# Design review: a nanobody against a Nocardia DUF7683 protein

Target, a DUF7683 domain-containing protein from Nocardia: MRLVVTVFDNASAGLVEEVDVTAVGHESAAELLGVPFENLVYVQPLNSEQVSEISRRTGIALTVDTDKRSYFLEGQAEFPGETWPPVDADE

Starting nanobody, numbered sequentially along the chain: DVQLVESGGGVVQPGGSLRLSCVASGYTSSLYVTGWYRQAPGKEREKVAHILRSGFTFYADSAKGRFTISRDESKNTVYLQMNSLRPEDTAAYYCRADNGLEKKEYWGQGTLVTVSS

Predicted starting complex, target first:
Amino acid sequence: MRLVVTVFDNASAGLVEEVDVTAVGHESAAELLGVPFENLVYVQPLNSEQVSEISRRTGIALTVDTDKRSYFLEGQAEFPGETWPPVDADE
Amino acid sequence: DVQLVESGGGVVQPGGSLRLSCVASGYTSSLYVTGWYRQAPGKEREKVAHILRSGFTFYADSAKGRFTISRDESKNTVYLQMNSLRPEDTAAYYCRADNGLEKKEYWGQGTLVTVSS
Repeated sequence: MRLVVTVFDNASAGLVEEVDVTAVGHESAAELLGVPFENLVYVQPLNSEQVSEISRRTGIALTVDTDKRSYFLEGQAEFPGETWPPVDADE
Repeated sequence: DVQLVESGGGVVQPGGSLRLSCVASGYTSSLYVTGWYRQAPGKEREKVAHILRSGFTFYADSAKGRFTISRDESKNTVYLQMNSLRPEDTAAYYCRADNGLEKKEYWGQGTLVTVSS
């Protein structure tokens, strides 16, 4: 499962950036967000401190400007055989 | 999939108020933004407001100061409180929600708002 930080413009709601942060580690990410591991497949809003910590742990530069941008973490399938509910999963 | 159902439209006099509701069901945990759009007869659909799951809100110029968008996470519901309504606010109002990485958009059926004396 990939872990991706998605960055959206607050005014347009447009996607600005997608950053692969899988290197942060799935257990590490769940701990940082305070959610069960299985919830990483759902869109998780990130505050500025969490974005900065992901940047620190991965070494990937992430600019934090929560006045203009919203940041989310979500997991996604890396390959076709992975059992990820794509778009038609029941809930 | 996600289903969106709007409600709260109706007929109101100028200066009146209405609260629109958009209830989301299905795979709603993948949605990152919900917004309200409107389309008056003979006009193009236009954004009225949106709210991101981060809590950030945006308003079109025509809505600022009169309309308030809000979200009740426990009910999977987004509201549009419309105050000081004017005849030019008459339109079909539509709820839209967007999935993040799959870039999939969902629309409701619309709810009609008529502002007239």

Every structure and binding verdict here comes from computation, not experiment.

## 1. Binder positions 52 and 100

Mutating leucine 52 to phenylalanine and glycine 100 to leucine yields a binder predicted to grip less firmly than the baseline, the best design so far and initially the starting one. In CDR2, Leu52 meets only target Asn10, while Phe52 also reaches Phe8, Ala13, Ser70 and Phe72. In CDR3, Leu100 adds contact with target Thr6, Phe8 and Val43. However, binder Tyr32 loses its hydrogen bond to the target's Ala13 backbone, suggesting that the added bulk disturbs its neighbours. Neither mutation is kept.

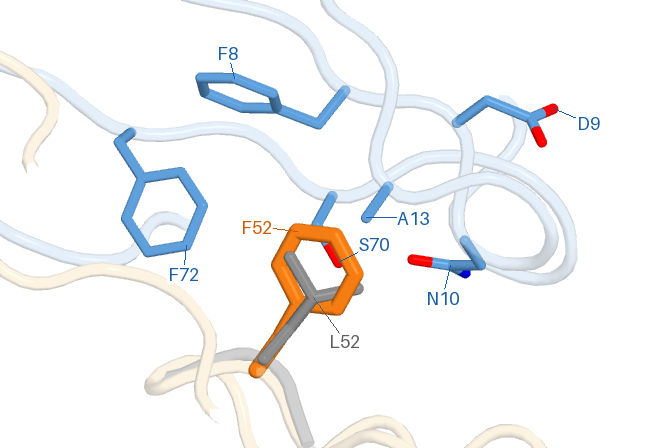
Leucine 52 to phenylalanine near target Phe8, Asn10 and Phe72, with the old side chain gray, the new one orange and the target's residues blue. Each close-up shows one of several predicted models, with close polar atoms joined by dashes; some don't hold up in repeat predictions, and the text doesn't count them.

## 2. Binder positions 52, 100 and 103

Repeating leucine 52 to phenylalanine and glycine 100 to leucine, and adding lysine 103 to arginine, gives a variant predicted to perform worse than the baseline. Arg103 forms a salt bridge with target Glu18, which the lysine only grazes. That does not rescue the pair: the Tyr32 bond disappears again, as does the backbone-to-backbone hydrogen bond between binder Ser29 and target Val43.

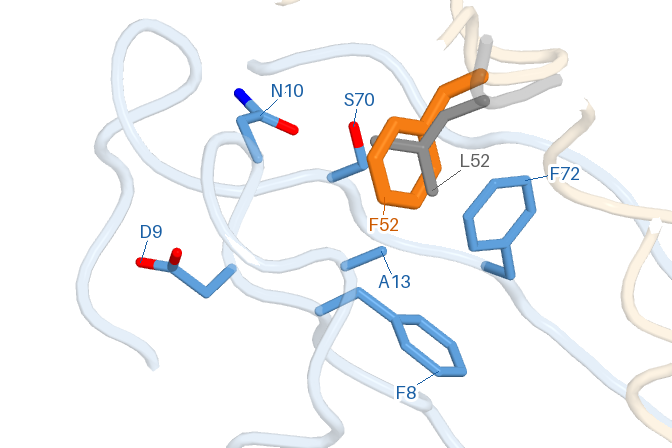
Leucine 52 to phenylalanine beside target Phe8, Ala13, Ser70 and Phe72.

## 3. Binder positions 28 and 102

For threonine 28 to lysine with glutamate 102 to phenylalanine, the predicted call is sharply reduced binding. Thr28 has no steady target contact, and Glu102 only brushes target Pro85. The variant cannot be placed reliably, and these sparse contacts do not explain why.

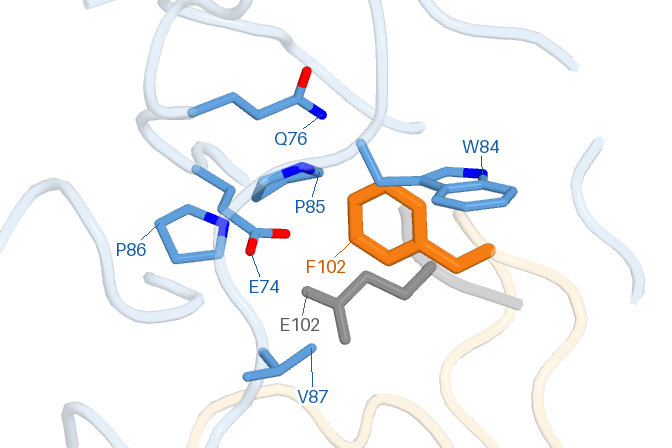
Glutamate 102 to phenylalanine near target Trp84, Pro85 and Pro86.

## 4. Binder positions 52, 54 and 58

The changes are leucine 52 to phenylalanine, serine 54 to threonine and phenylalanine 58 to tyrosine, and the computed verdict is stabilizing for binding. Phe52 again spreads across target Phe8, Asn10, Ala13, Ser70 and Phe72. Thr54 keeps serine's hydrogen bond to target Ser70 and, with its extra methyl group, also rests against Pro45 and Phe72. Tyr58 lies on target Ala11 as before. Fuller coverage of the target's aromatic patch plausibly helps, though no mutation is isolated. All three enter the baseline.

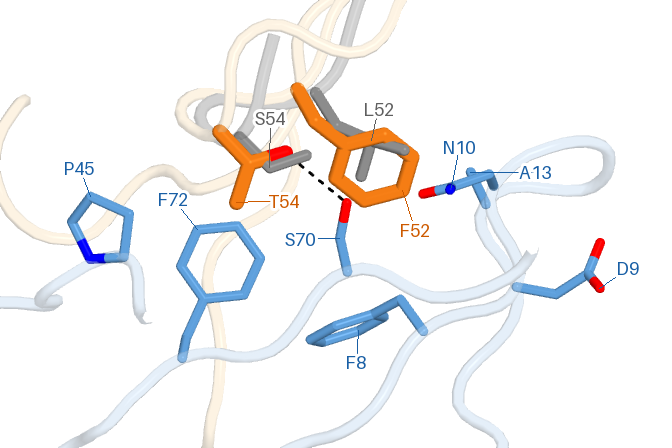
Leucine 52 to phenylalanine and serine 54 to threonine, with target Phe8, Pro45, Ser70 and Phe72.

## 5. Binder positions 30, 54 and 100

Serine 30 to aspartate, threonine 54 to asparagine and glycine 100 to leucine are expected to leave the binder holding on far less tightly. Asp30, like the serine, only skims target Val43. Asn54 still hydrogen-bonds to target Ser70 but gives up Pro45. Leu100 gains nonpolar contacts, yet the binder's backbone bonds from Ser29 to target Val43 and from Leu101 to target Glu74 both vanish. Those losses may outweigh the gain.

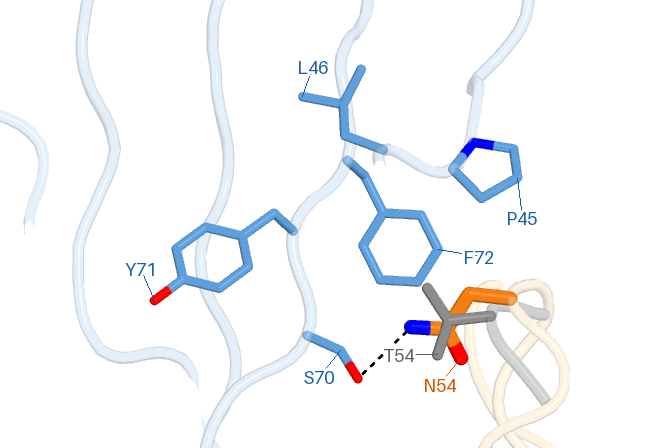
Threonine 54 to asparagine among target Pro45, Ser70 and Phe72.

## 6. Binder positions 29, 33 and 54

Serine 29 to glycine, valine 33 to leucine and threonine 54 to asparagine yield a binder predicted to grip far less firmly, with no dependable placement. In the baseline, Ser29 rests on target Tyr42 and pairs with the Val43 backbone, while Val33 just reaches target Ala13. Glycine could loosen that CDR1 pairing, but the suspect Asn54 is also present.

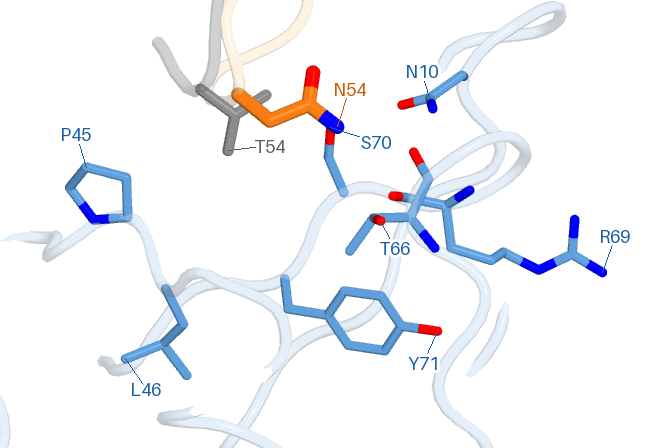
Threonine 54 to asparagine, overlaid on the baseline pose near target Pro45 and Ser70.

## 7. Binder positions 52, 53 and 102

With phenylalanine 52 to glycine, arginine 53 to tryptophan and glutamate 102 to methionine, the variant is predicted to perform far worse than the baseline. Its position is unresolved. Glycine removes the ring covering target Phe8 and Phe72, and tryptophan replaces an arginine that hydrogen-bonds to the target's Val43 backbone. Either could be costly, whereas Glu102 has no steady contact to lose.

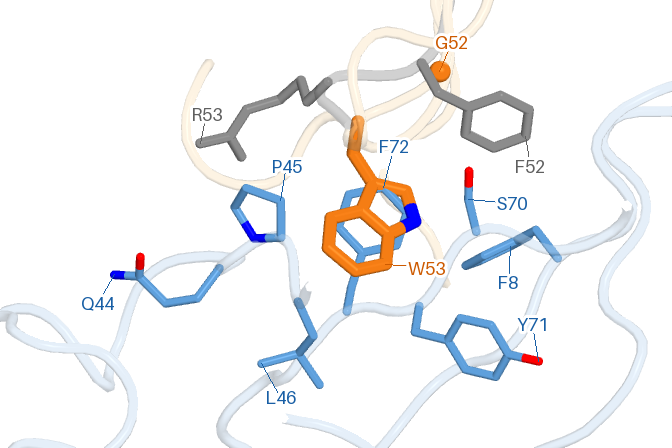
Phenylalanine 52 to glycine and arginine 53 to tryptophan, overlaid on the baseline pose near target Phe8, Pro45 and Phe72.

## 8. Binder positions 27 and 101

For tyrosine 27 to leucine with leucine 101 to tryptophan, the predicted call is essentially unchanged binding. Leu27 only grazes target Tyr42, where the tyrosine sits snugly. Trp101 trades leucine's contacts with target Val4, Thr6, Glu18, Glu74 and Gln76 for Pro85. The tie hints that neither original side chain is indispensable, although opposing effects could cancel. The baseline stands.

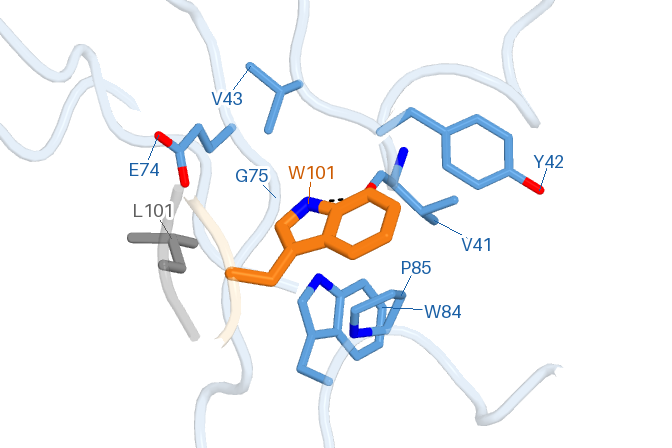
Leucine 101 to tryptophan near target Glu74, Trp84 and Pro85, with the old binder overlaid on the new pose.

## 9. Binder positions 27 and 58

The changes are tyrosine 27 to aspartate and tyrosine 58 to aspartate, and the computed verdict is strongly destabilizing for binding. No trustworthy pose emerges. The rings lie against target Tyr42 and Ala11, respectively. Small, charged aspartates probably replace those contacts poorly, particularly on a target already rich in acidic residues.

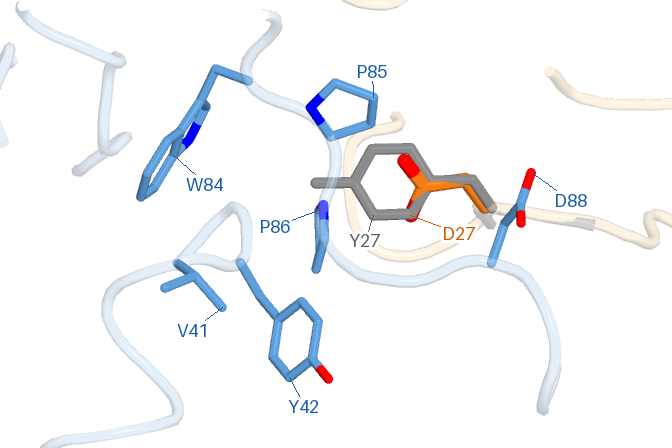
Tyrosine 27 to aspartate, overlaid on the baseline pose near target Tyr42, Trp84 and Asp88.

## 10. Binder positions 100 and 101

Glycine 100 to aspartate and leucine 101 to glycine are expected to leave the binder attached less tightly. Asp100 brings a negative charge close to target Glu74, which likely repels it, and Gly101 sheds the leucine's contacts. Binder Glu102 gains a hydrogen bond to the target's Leu15 backbone, but binder Ser29 loses its bond to target Val43.

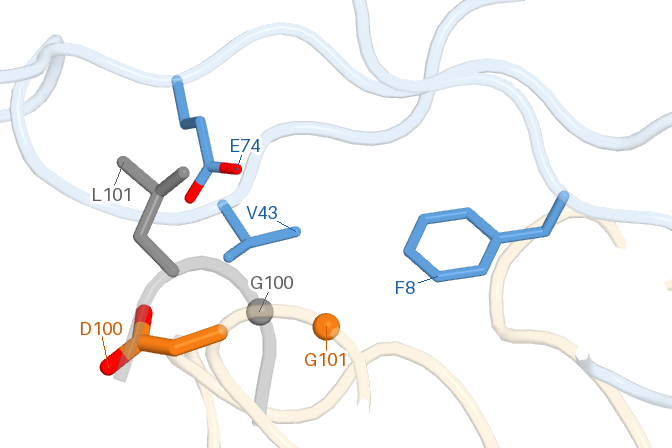
Glycine 100 to aspartate and leucine 101 to glycine near target Phe8, Val43 and Glu74, with the old binder overlaid on the new pose.

## 11. Binder positions 29 and 58

Serine 29 to valine and tyrosine 58 to phenylalanine yield a binder predicted to grip far less firmly, with no settled pose. Phe58 already sits on target Ala11 in the starting design, so suspicion leans toward Val29. Its branched side chain may hinder the backbone pairing with target Val43.

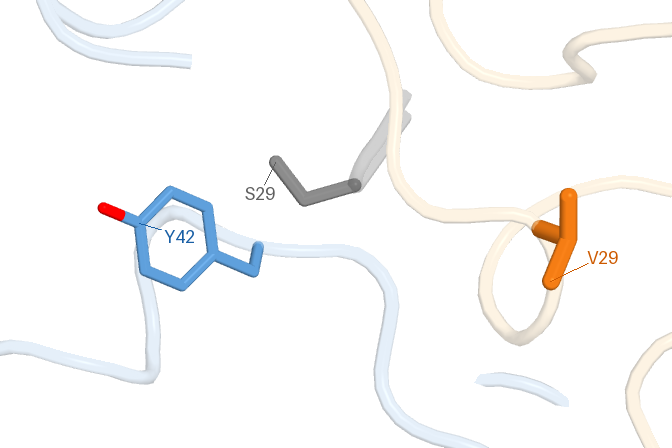
Serine 29 to valine, overlaid on the baseline pose beside target Tyr42.

## 12. Binder positions 32 and 50

With tyrosine 32 to phenylalanine and histidine 50 to methionine, the variant is predicted to perform far worse than the baseline. Its placement is uncertain. Tyr32 lies against target Phe8 and Phe72, and His50 hydrogen-bonds to the target's Asn10 backbone. Both mutations remove a hydrogen-bond donor, which may matter here even though the replacements are similar in size.

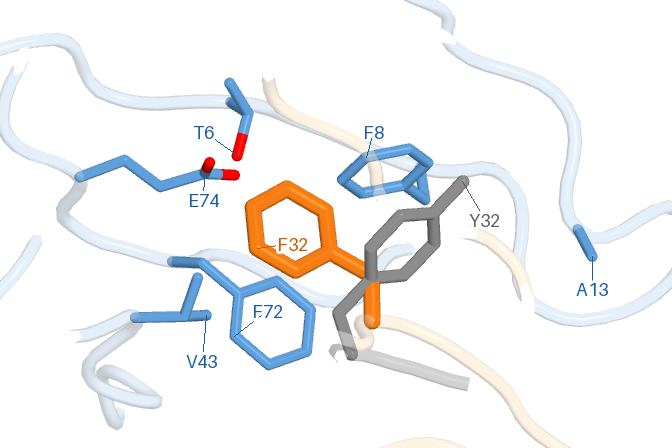
Tyrosine 32 to phenylalanine, overlaid on the baseline pose near target Phe8, Phe72 and Glu74.

## 13. Binder positions 26 and 56

For glycine 26 to aspartate with phenylalanine 56 to methionine, the predicted call is reduced binding. Position 26 makes no steady target contact in either form. Met56 keeps the contact with target Asn10 and adds Asp67, so the contacts leave the decline unexplained.

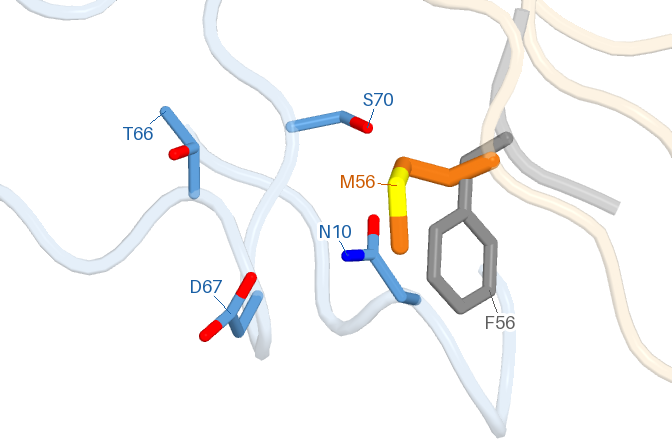
Phenylalanine 56 to methionine near target Asn10 and Asp67.

## 14. Binder positions 33, 56 and 58

The changes are valine 33 to methionine, phenylalanine 56 to glutamine and tyrosine 58 to alanine, and the computed verdict is strongly destabilizing for binding. The variant finds no reliable pose. It removes the rings covering target Asn10 and Ala11 and lengthens the side chain beside target Ala13. Several changes meet the same target loop, so blame cannot be divided.

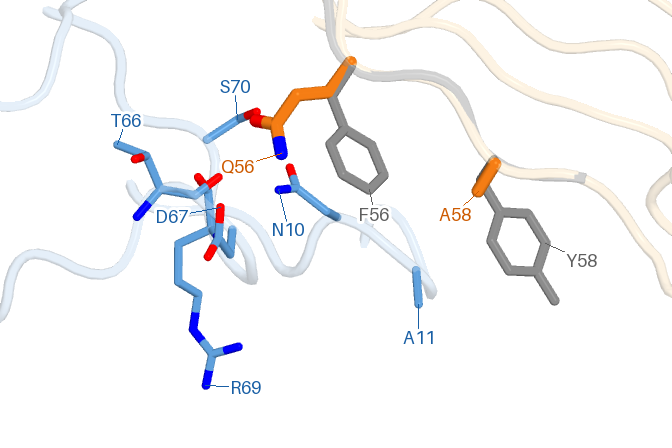
Phenylalanine 56 to glutamine and tyrosine 58 to alanine, overlaid on the baseline pose near target Asn10 and Ala11.

## 15. Binder positions 54 and 102

Threonine 54 to asparagine and glutamate 102 to aspartate are expected to leave the binder holding on far less tightly, and its pose is unresolved. Glu102 has no steady target contact, whereas Thr54 fits among target Pro45, Ser70 and Phe72. Asn54 again accompanies a large predicted loss, but so does each change at 102 so far, leaving the cause open.

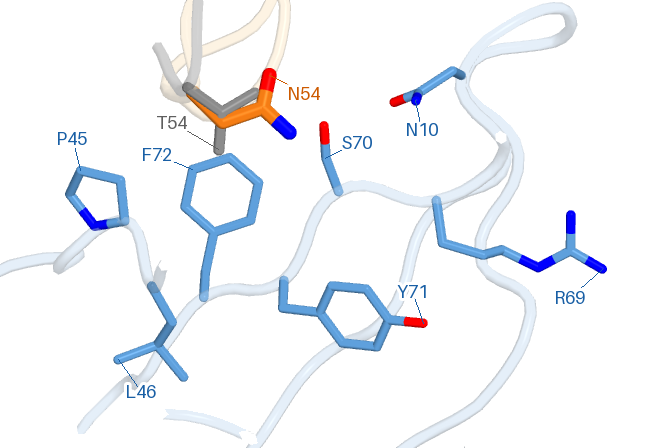
Threonine 54 to asparagine, overlaid on the baseline pose near target Pro45, Ser70 and Phe72.

## 16. Binder positions 31 and 58

Leucine 31 to alanine and tyrosine 58 to isoleucine yield a binder predicted to grip far less firmly, without a credible placement. Leu31 only brushes target Val43, though it may support CDR1. Isoleucine is nonpolar but may cover target Ala11 less well than a flat ring does.

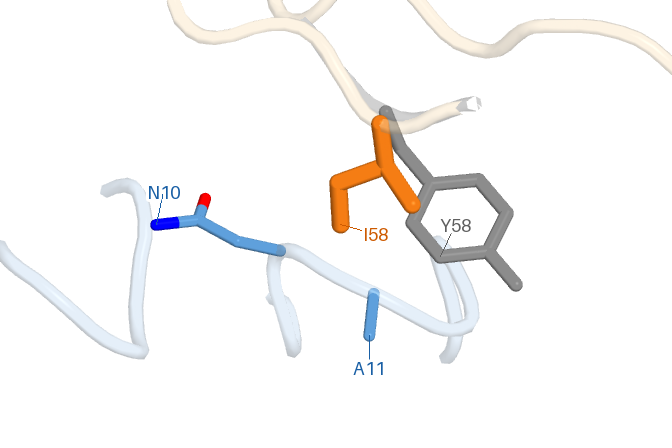
Tyrosine 58 to isoleucine, overlaid on the baseline pose beside target Asn10 and Ala11.

## 17. Binder positions 32 and 101

With tyrosine 32 to histidine and leucine 101 to arginine, the variant is predicted to perform far better than the baseline. His32 keeps the contacts with target Phe8 and Phe72, adds Val43 and hydrogen-bonds to Glu74. Arg101 gives up several of leucine's contacts but forms a salt bridge with that same glutamate and a hydrogen bond to the target's Gly75 backbone. Supplying the carboxylate with complementary partners plausibly drives the gain. Both mutations join the baseline and share the credit.

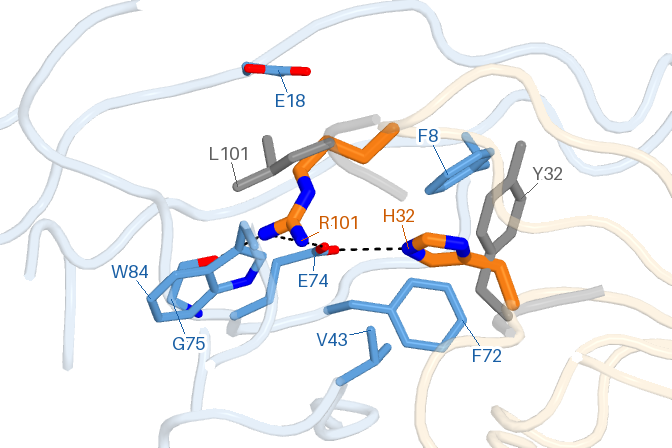
Tyrosine 32 to histidine and leucine 101 to arginine, with target Phe8, Phe72, Glu74 and Gly75.

## 18. Binder positions 53 and 101

For arginine 53 to leucine with arginine 101 to alanine, the predicted call is sharply reduced binding. Leu53 touches target Pro45 and Phe72 but loses the hydrogen bond to the Val43 backbone. Ala101 forfeits the links to target Glu74 and Gly75. Nonpolar contact apparently cannot make up for both arginines, and they stay in the baseline.

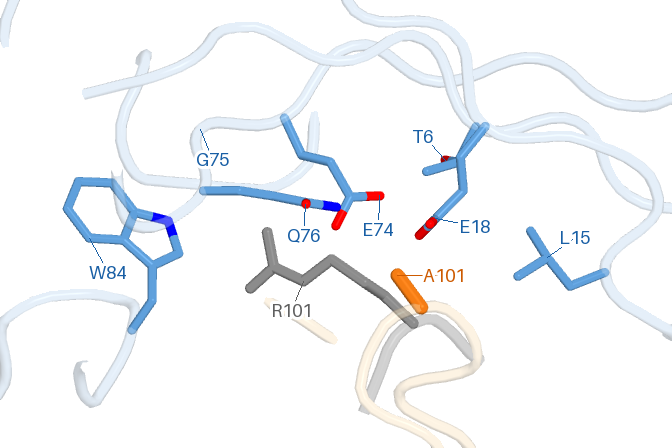
Arginine 101 to alanine near target Glu18, Glu74 and Gly75.

## 19. Binder positions 56 and 100

The changes are phenylalanine 56 to alanine and glycine 100 to leucine, and the computed verdict is stabilizing for binding. Ala56 still meets target Asn10, so that contact needs no ring. Leu100 settles against target Phe8 and Ala13, while binder Val33 and His50 let go of Ala13. In steps 1, 2 and 5, Leu100 reaches toward target Thr6 and Val43 instead. Its new neighbours, His32 and Arg101, may allow a better fit, though Ala56 could also account for the gain. Both mutations are kept.

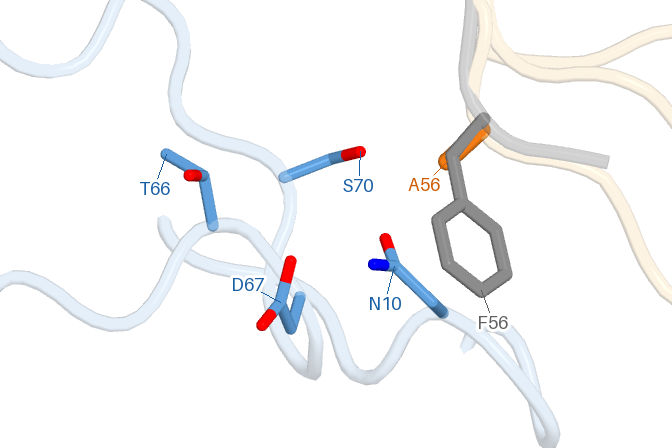
Phenylalanine 56 to alanine near target Asn10, Asp67 and Ser70.

## What the predictions favor for this target

The best design comes from step 19 and combines the mutations of steps 4, 17 and 19. It has a confidently modelled interface and is predicted to bind far better than the starting nanobody.

Final sequence: DVQLVESGGGVVQPGGSLRLSCVASGYTSSLHVTGWYRQAPGKEREKVAHIFRTGATYYADSAKGRFTISRDESKNTVYLQMNSLRPEDTAAYYCRADNLREKKEYWGQGTLVTVSS

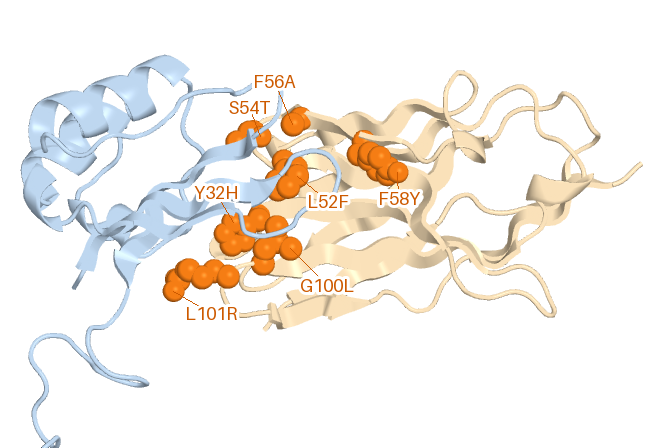
The final complex, with the target pale blue, the binder pale orange and side chains that differ from the start shown as orange spheres.

The predictions favor covering target Phe8 and Phe72 while giving nearby Glu74 polar partners. Binder Phe52 supplies a broad aromatic face, and Thr54 combines nonpolar contact with a hydrogen bond to target Ser70. His32, a ring that can donate a hydrogen bond, serves both the aromatic patch and Glu74, while positively charged Arg101 supplies the salt bridge.

Around this core, the favored designs keep binder Ser29 and Arg53 bonded to the target's Val43 backbone and binder His50 bonded to its Asn10 backbone. They retain aromatic residues at 58, over target Ala11, and at 27, beside Tyr42, although the latter appears more negotiable. Position 56 can be small. Leucine at 100 is favored only in the combination with His32, Arg101 and Ala56.

The predictions discourage negative charge beside target Glu74, asparagine at binder position 54, replacing Ser29 or Glu102, nonaromatic residues at 58, and added bulk that costs existing hydrogen bonds. Because every step changes several residues together, these are preferences inferred from combinations.